Researcher: The target is endoribonuclease L-PSP from Halobacteria.

Target sequence: MVQSSRETQSGDATVPEAEAVEFEKTSSKSKRQREGVGNGSAYGVRTGESDLLFFEGIVPEESGVVMSEYSIEEQTALCLDRLESLLSARDMTLDDVMKIEVQVTDMDSRAAVDDVYRARFDGTYPPRTTVGVCSLPGNAAVQLDVIAADE

Starting minibinder: MKLRARPGPTELDIEVTPEKLERIIRNVKEGIAYFEARDPSELYPRDRRILGSLQMLIYLIDKARQ

Here is the predicted structure of the unmutated complex.
């Protein structure tokens, strides 16, 4: 009786760019530090000449804790800081962002979120949509879902 | 280049260079093609959300340019 290992064909892997980077950086470090809600994990696909990356659930987390007591401006800034960090881990910048969906628990806070957002994107900014939601992980007031491209 | 579109409840606000806009359009269209080439039964809920987001974005960009 042979214990068969499930071996995948190693060869043409069309998705591994995002997984390889995620495997190399995220799997070794994030397993030890990420206990907060909305882990902000990346999902990526190779669509042709580029990798599309999807960073979902970027909450205003600092050192593993959602900073729900921060003002909406501070929470938004923290989400953008985290986004920049996630991008830089893949040698990308905010210029590589293709779209941001902003999720807020209070649509009356939209103007404050917009102000922080515009200040962070120096002179130009990617497409943005904003949606109201009932609640967010860790009682966050704002969360970002982001599409970026690595060419 | 500045684009604003409000076709219904969704509002797109965008301010990019022409070069960045073409980059966005190219990547979004490639993403749509990737997901549309897959069998619908193989799409997870996240894939469907992503495809919808890409489709909405290209629709809003097209409206803002017309």
């Amino acid at each position: 009786m042979v214990q068969s290992s499930r071996e995948t064909q190693s060869g043409d892997a069309t998705v591994p760019e995002a997984e390889a980077v995620e495997f190399e950086k995220t799997s070794s470090k994030s397993k030890r530090q990420r206990e907060g809600v909305g882990n902000g994990s990346a999902y990526g696909v190779r669509t042709g000449e580029s990798d599309l990356l999807f960073f979902e659930g970027i909450v205003p987390e600092e050192s593993g804790v959602v900073m729900s007591e921060y003002s909406i401006e501070e929470q938004t800034a923290l989400c953008l800081d985290r986004l920049e960090s996630l991008l830089s881990a893949r040698d990308m910048t905010l210029d590589d962002v293709m779209k941001i969906e902003v999720q807020v628990t209070d649509m009356d806070s939209r103007a404050a979120v917009d102000d922080v957002y515009r200040a962070r994107f120096d002179g130009t900014y990617p497409p943005r949509t904003t949606v109201g939601v009932c609640s967010l992980p860790g009682n966050a007031a704002v969360q970002l879902d982001v599409i970026a491209a690595d060419e | 280049m500045k684009l604003r579109a409000r076709p219904g409840p969704t509002e797109l606000d965008i301010e990019v260079t022409p070069e960045k806009l073409e980059r966005i359009i190219r990547n979004v269209k490639e993403g749509i093609a990737y997901f549309e080439a897959r069998d619908p039964s193989e799409l997870y809920p996240r894939d469907r959300r992503i495809l919808g987001s890409l489709q909405m974005l290209i629709y809003l960009i097209d409206k803002a340019r017309q």

Modeller: The structures are computed, so every effect on binding is a prediction rather than a measurement.

Researcher: The first trial is R26→V. Binder R26, in helix 1, forms a salt bridge with target E151. What happens?

Modeller: The variant ranks far worse than the start, and the model cannot place it reliably. Valine has no charge to pair with E151, which suggests that this bridge helps anchor the helix.

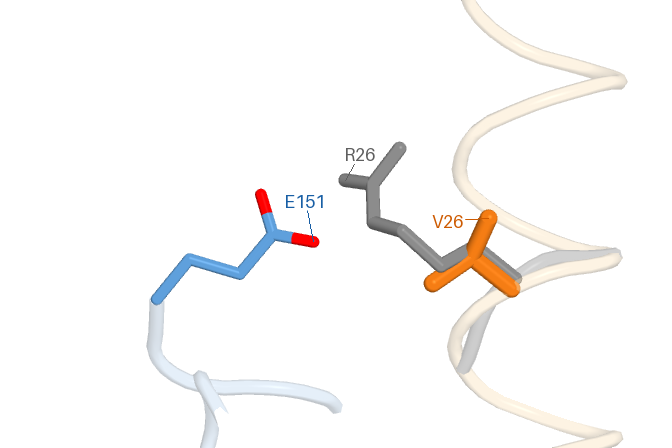
R26→V overlaid on the earlier pose, with the old side chain gray, the new one orange and target E151 blue. In every panel, a dashed line is a polar contact in that particular model; the text goes by what most predictions agree on, which may be fewer bonds.

Researcher: What about I50→A in helix 2, where isoleucine rests against target Y43 and F54?

Modeller: It ranks better and becomes the best design so far. Alanine keeps both contacts, while binder F35 reaches target Y43 and binder L54 reaches target L52 and F54. The smaller side chain probably lets the helices settle closer, outweighing two salt bridges and a hydrogen bond lost elsewhere.

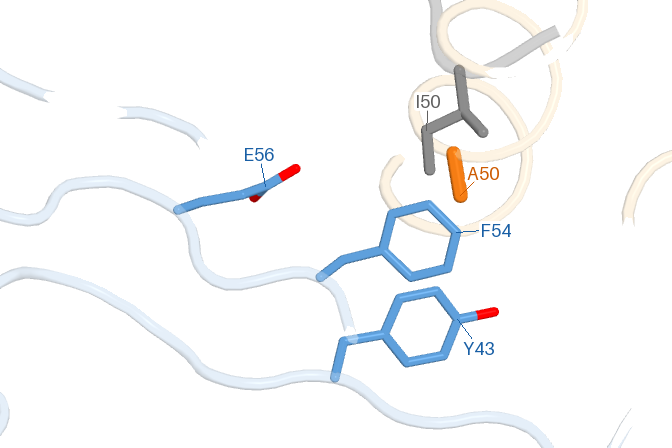
I50→A beside target Y43, F54 and E56.

Researcher: And V28→A + Y44→S? V28 contacts target M98; Y44, in a binder loop, has no consistent target partner.

Modeller: The pair is predicted to be helpful, and both carry forward. A28 only grazes M98, and S44 stays unengaged. Less crowding near M98 could explain the gain, but neither swap is tested alone.

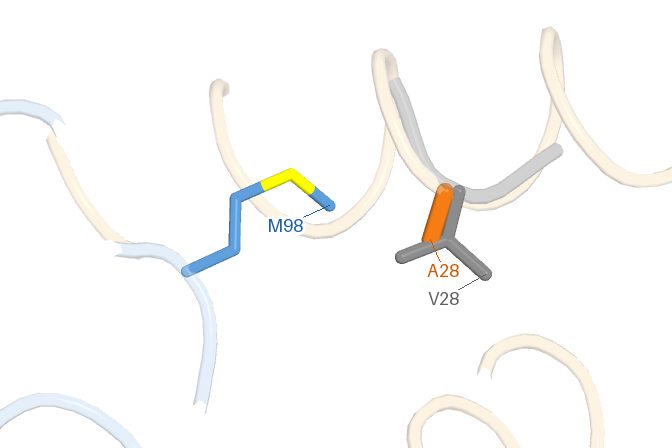
V28→A beside target M98.

Researcher: Next is N27→G + A50→V. N27 hydrogen-bonds to target S50 and E151 and touches M98 and A149; A50 meets target Y43 and F54.

Modeller: By the model, this is much less likely to bind. G27 merely brushes target L52 and M98, V50 keeps only F54, and the packing gained by binder F35 and L54 disappears. Glycine may loosen helix 1 while valine pushes helix 2 outward.

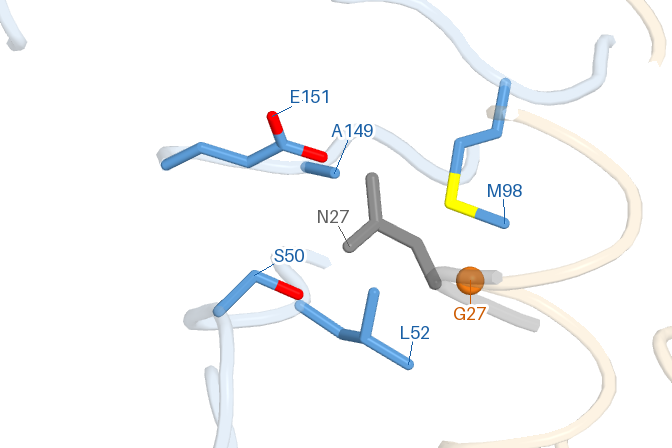
N27→G among target S50, L52, M98, A149 and E151.

Researcher: How does E11→K + K20→Q fare? E11 forms a salt bridge with target R110; K20 forms one with target D95 and hydrogen-bonds to its backbone.

Modeller: It ranks far worse, with no dependable binding arrangement. Lysine would face a like charge at R110, and glutamine cannot offset the charge of D95. Either could be responsible.

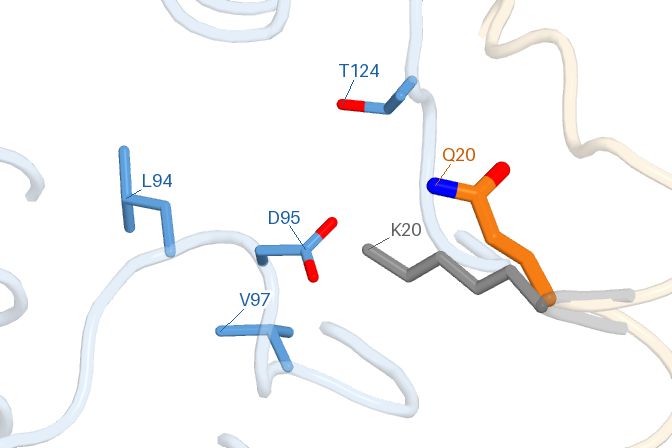
K20→Q overlaid on the earlier pose, near target D95, V97 and T124.

Researcher: Consider I14→M + N27→M. I14, on strand 2, touches target P127; N27 hydrogen-bonds to target S50 and E151 beside M98 and A149.

Modeller: This is more likely to bind, by the model, and becomes the best design so far. M14 keeps P127, and M27 lies against M98, A149 and E151. Binder D13 gains a hydrogen bond to target Y125, and binder E15 meets target T124. Flexible nonpolar packing may repay the lost hydrogen bonds, though the credit cannot be divided between the swaps.

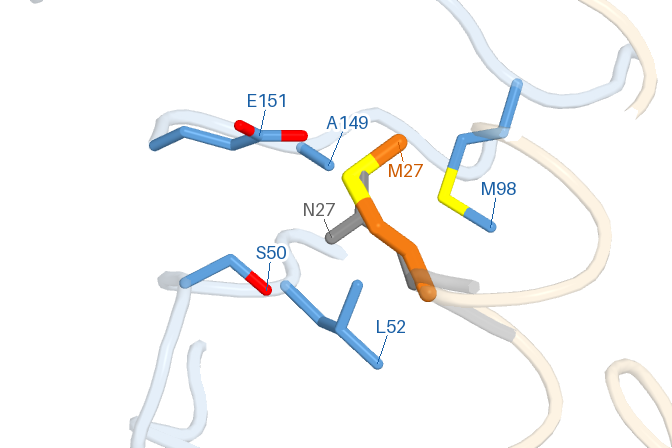
N27→M among target S50, L52, M98, A149 and E151.

Researcher: What of M14→R + R23→A? M14 sits on target P127, while R23 now only skims target D95 and E151.

Modeller: They are predicted to be very harmful together. The binder docks differently, with R14 hydrogen-bonding to target S41 and A23 making no lasting contact. A charge may suit the proline surface poorly, or R23 may be missed.

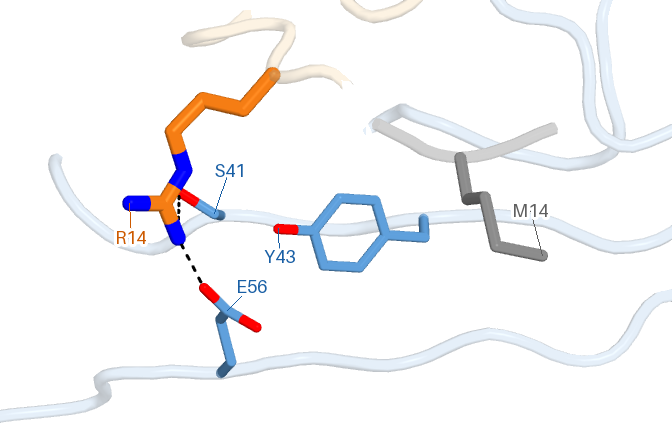
M14→R overlaid in the variant's pose, near target S41, Y43 and E56.

Researcher: And F35→V, where the helix 1 phenylalanine now leans on target V45?

Modeller: That ranks far worse. The binder adopts another pose, with V35 just reaching target P127. Valine is probably too short to fill the ring's place.

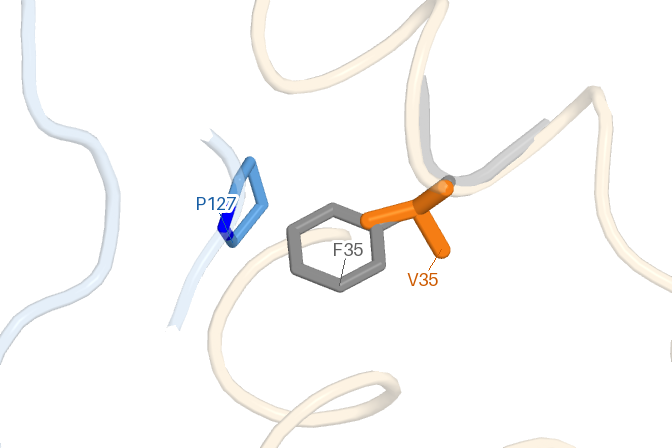
F35→V overlaid in the variant's pose, near target P127.

Researcher: K20→Q + A50→G changes the partners of target D95 and of the target's Y43 and F54 rings. What follows?

Modeller: Binding becomes much less likely, by the model. In a different pose, Q20 hydrogen-bonds to target E56 and G50 grazes target S50, M98 and A149. The lost salt bridge and a floppier helix are both plausible causes.

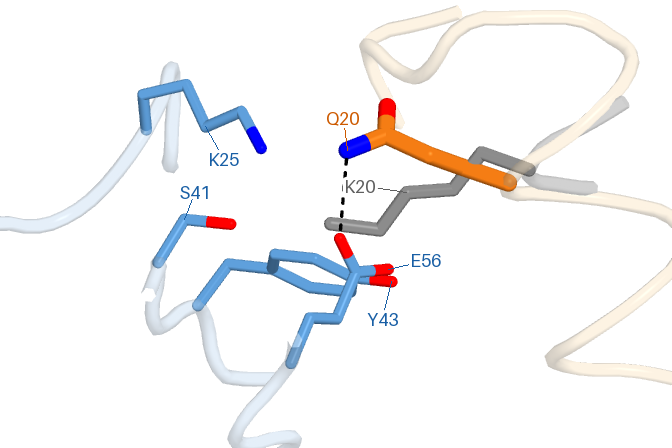
K20→Q overlaid in the variant's pose, near target S41, Y43 and E56.

Researcher: How about R46→V? Binder R46, in helix 2, lies against target Y43.

Modeller: It is predicted to be harmless, ranking about the same, and is not kept. Valine also touches Y43, so this contact apparently needs no charge.

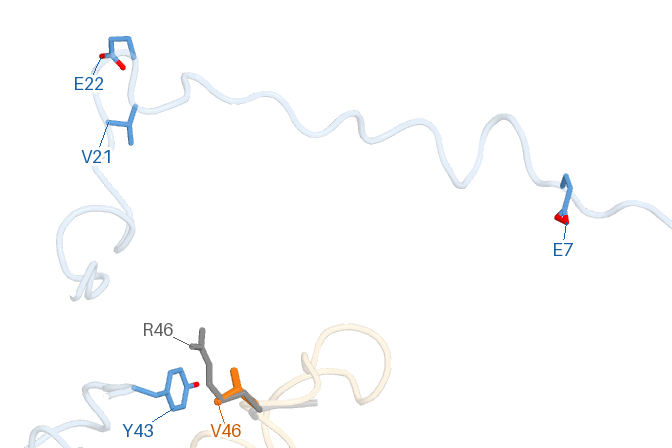
R46→V near target V21, E22 and Y43.

Researcher: What does A28→I do, given alanine's faint contact with target M98?

Modeller: It ranks far worse, and no trustworthy pose emerges. Alanine and valine both fit here, so isoleucine may exceed the available room.

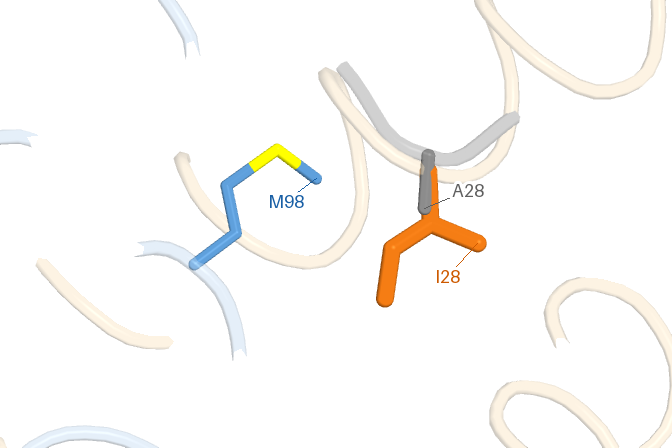
A28→I overlaid on the earlier pose, beside target M98.

Researcher: Take R23→I + D47→V. R23 brushes target D95 and E151, and D47 hydrogen-bonds to target Y43.

Modeller: The combination is predicted to be very harmful, leaving the binder's placement uncertain. It removes a positive charge near target acids and a hydrogen-bond acceptor for the tyrosine; either loss could matter.

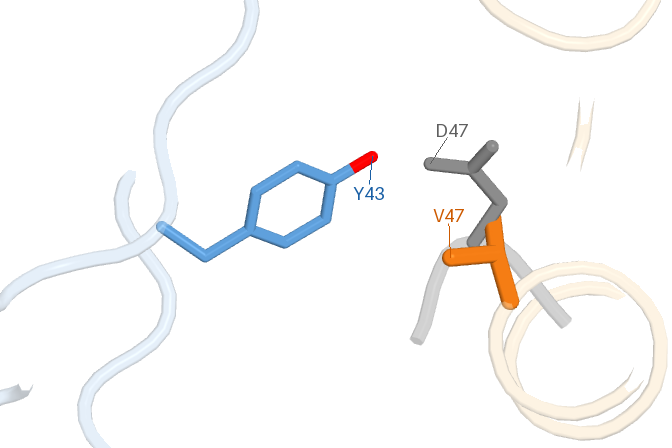
D47→V overlaid on the earlier pose, beside target Y43.

Researcher: And K20→E + R46→K? K20 pairs with target D95, and binder R46 touches target Y43.

Modeller: This ranks far worse. The binder reorients, putting E20 against target Y43 and near the like charge of E56, while K46 meets target D96 and the D95 backbone. Since position 46 tolerates valine, repulsion between E20 and D95 is the likelier cause.

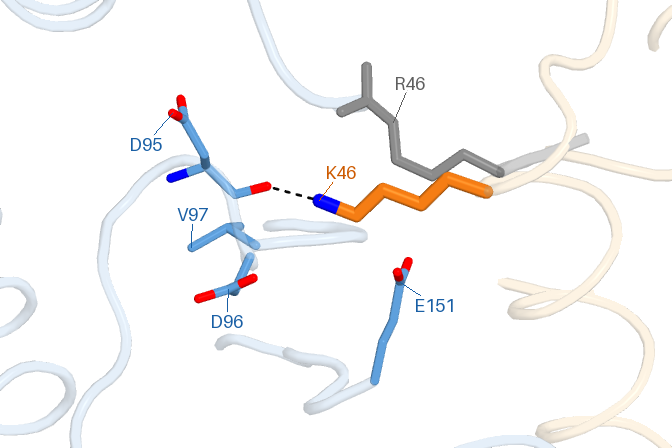
R46→K overlaid in the variant's pose, near target D95, D96 and E151.

Researcher: What about L54→W? The leucine nestles among target L52, F54 and I147.

Modeller: The model makes this much less likely to bind. The pose shifts, and tryptophan contacts target M98, K99 and I147. Its ring is probably too bulky for the leucine's niche.

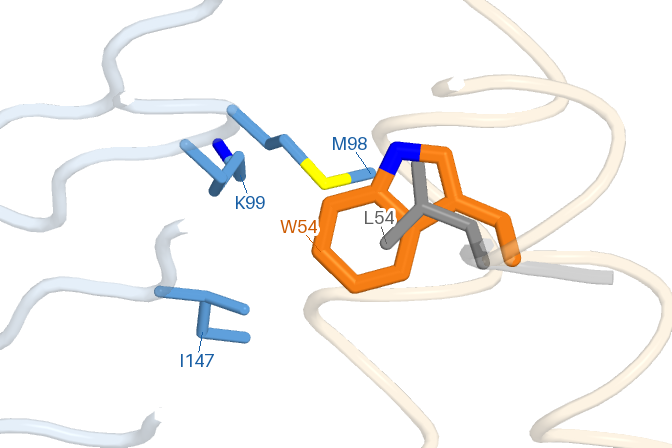
L54→W beside target M98, K99 and I147.

Researcher: Next is M14→W + A50→V, at the contacts with target P127 and with target Y43 and F54.

Modeller: It ranks far worse. Those contacts all persist, and binder L12 adds one with target R128, so they don't explain the drop. A50→V appears in two poor variants, but never alone.

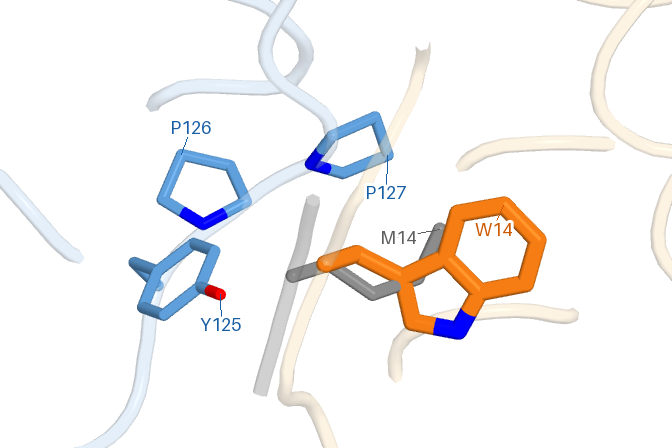
M14→W beside target Y125, P126 and P127.

Researcher: How does E11→Y + R46→I compare? E11 now only skims target R110 and R128 through T130; binder R46 rests on target Y43.

Modeller: It ranks about level, so the best design so far stands. Y11 lightly touches R128 through T130, I46 keeps Y43, and binder L12 gains target R128. Neither original charge seems essential.

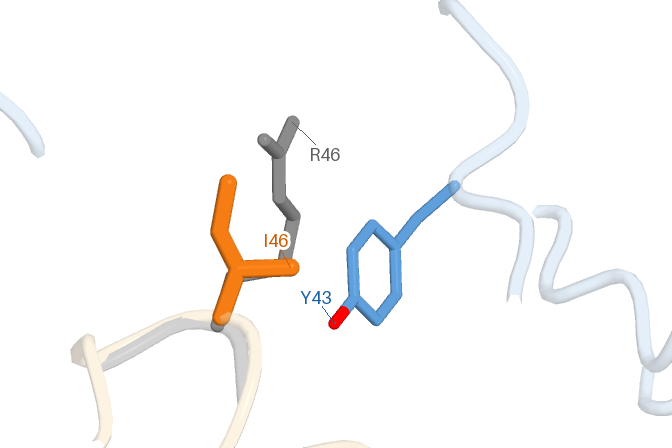
R46→I overlaid in the variant's pose, beside target Y43.

Researcher: And R23→I alone, where arginine has only glancing contact with target D95 and E151?

Modeller: It is predicted to be very harmful. The binder sits differently, with I23 grazing target D145. The faint original contacts hardly explain this; longer-range attraction to the acidic patch might.

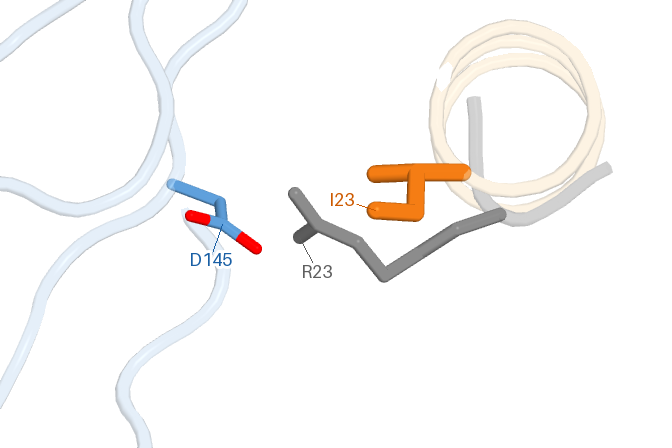
R23→I overlaid in the variant's pose, near target D145.

Researcher: What happens with D47→W + A50→F? D47 hydrogen-bonds to target Y43, and A50 fits against target Y43 and F54.

Modeller: The pair ranks far worse. In another pose, W47 lies on target M98, P126 and P127, and F50 on target L52, M98, K99 and I147. Two large rings probably cannot fit beside Y43.

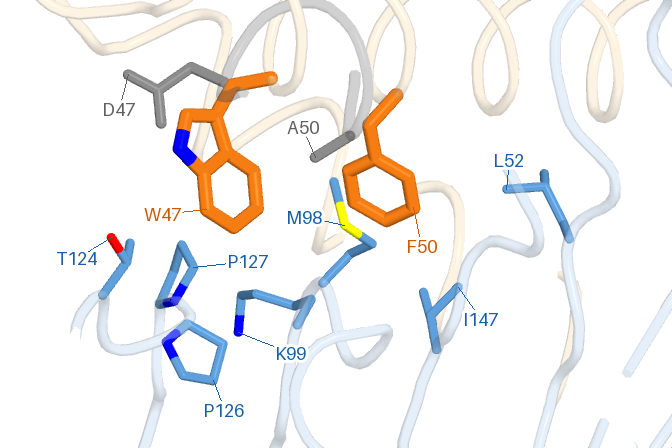
D47→W + A50→F overlaid in the variant's pose, near target L52, M98, K99, P127 and I147.

Researcher: Which design is best overall?

Modeller: The one carrying I14→M + N27→M + V28→A + Y44→S + I50→A. It ranks far better than the start, with a confidently predicted interface.

Final sequence: MKLRARPGPTELDMEVTPEKLERIIRMAKEGIAYFEARDPSELSPRDRRALGSLQMLIYLIDKARQ

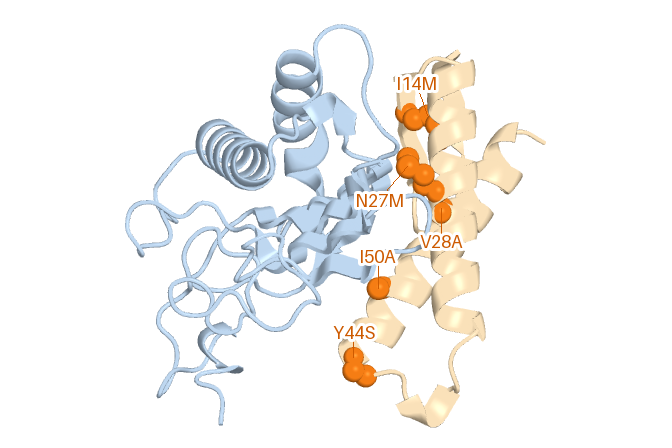
The final complex, with the target pale blue, the binder pale orange and side chains that differ from the start as orange spheres.

Researcher: What does this target want from a binder?

Modeller: The predictions favor positive side chains at binder positions 20, 23 and 26, near target D95 and E151. Binder D13 and E15 pair backbone to backbone with target R128 and Y125, and binder D47 hydrogen-bonds to target Y43.

They also favor closely fitted nonpolar packing: methionines at 14 and 27 against target P127 and M98, phenylalanine at 35 against target V45, and leucine at 54 among target L52, F54 and I147. Alanine suits binder positions 28 and 50, while 11 and 46 allow some variety. Avoid removing helix 1's positive charges at the acidic patch, shrinking F35, or adding bulk at 28, 50 or 54.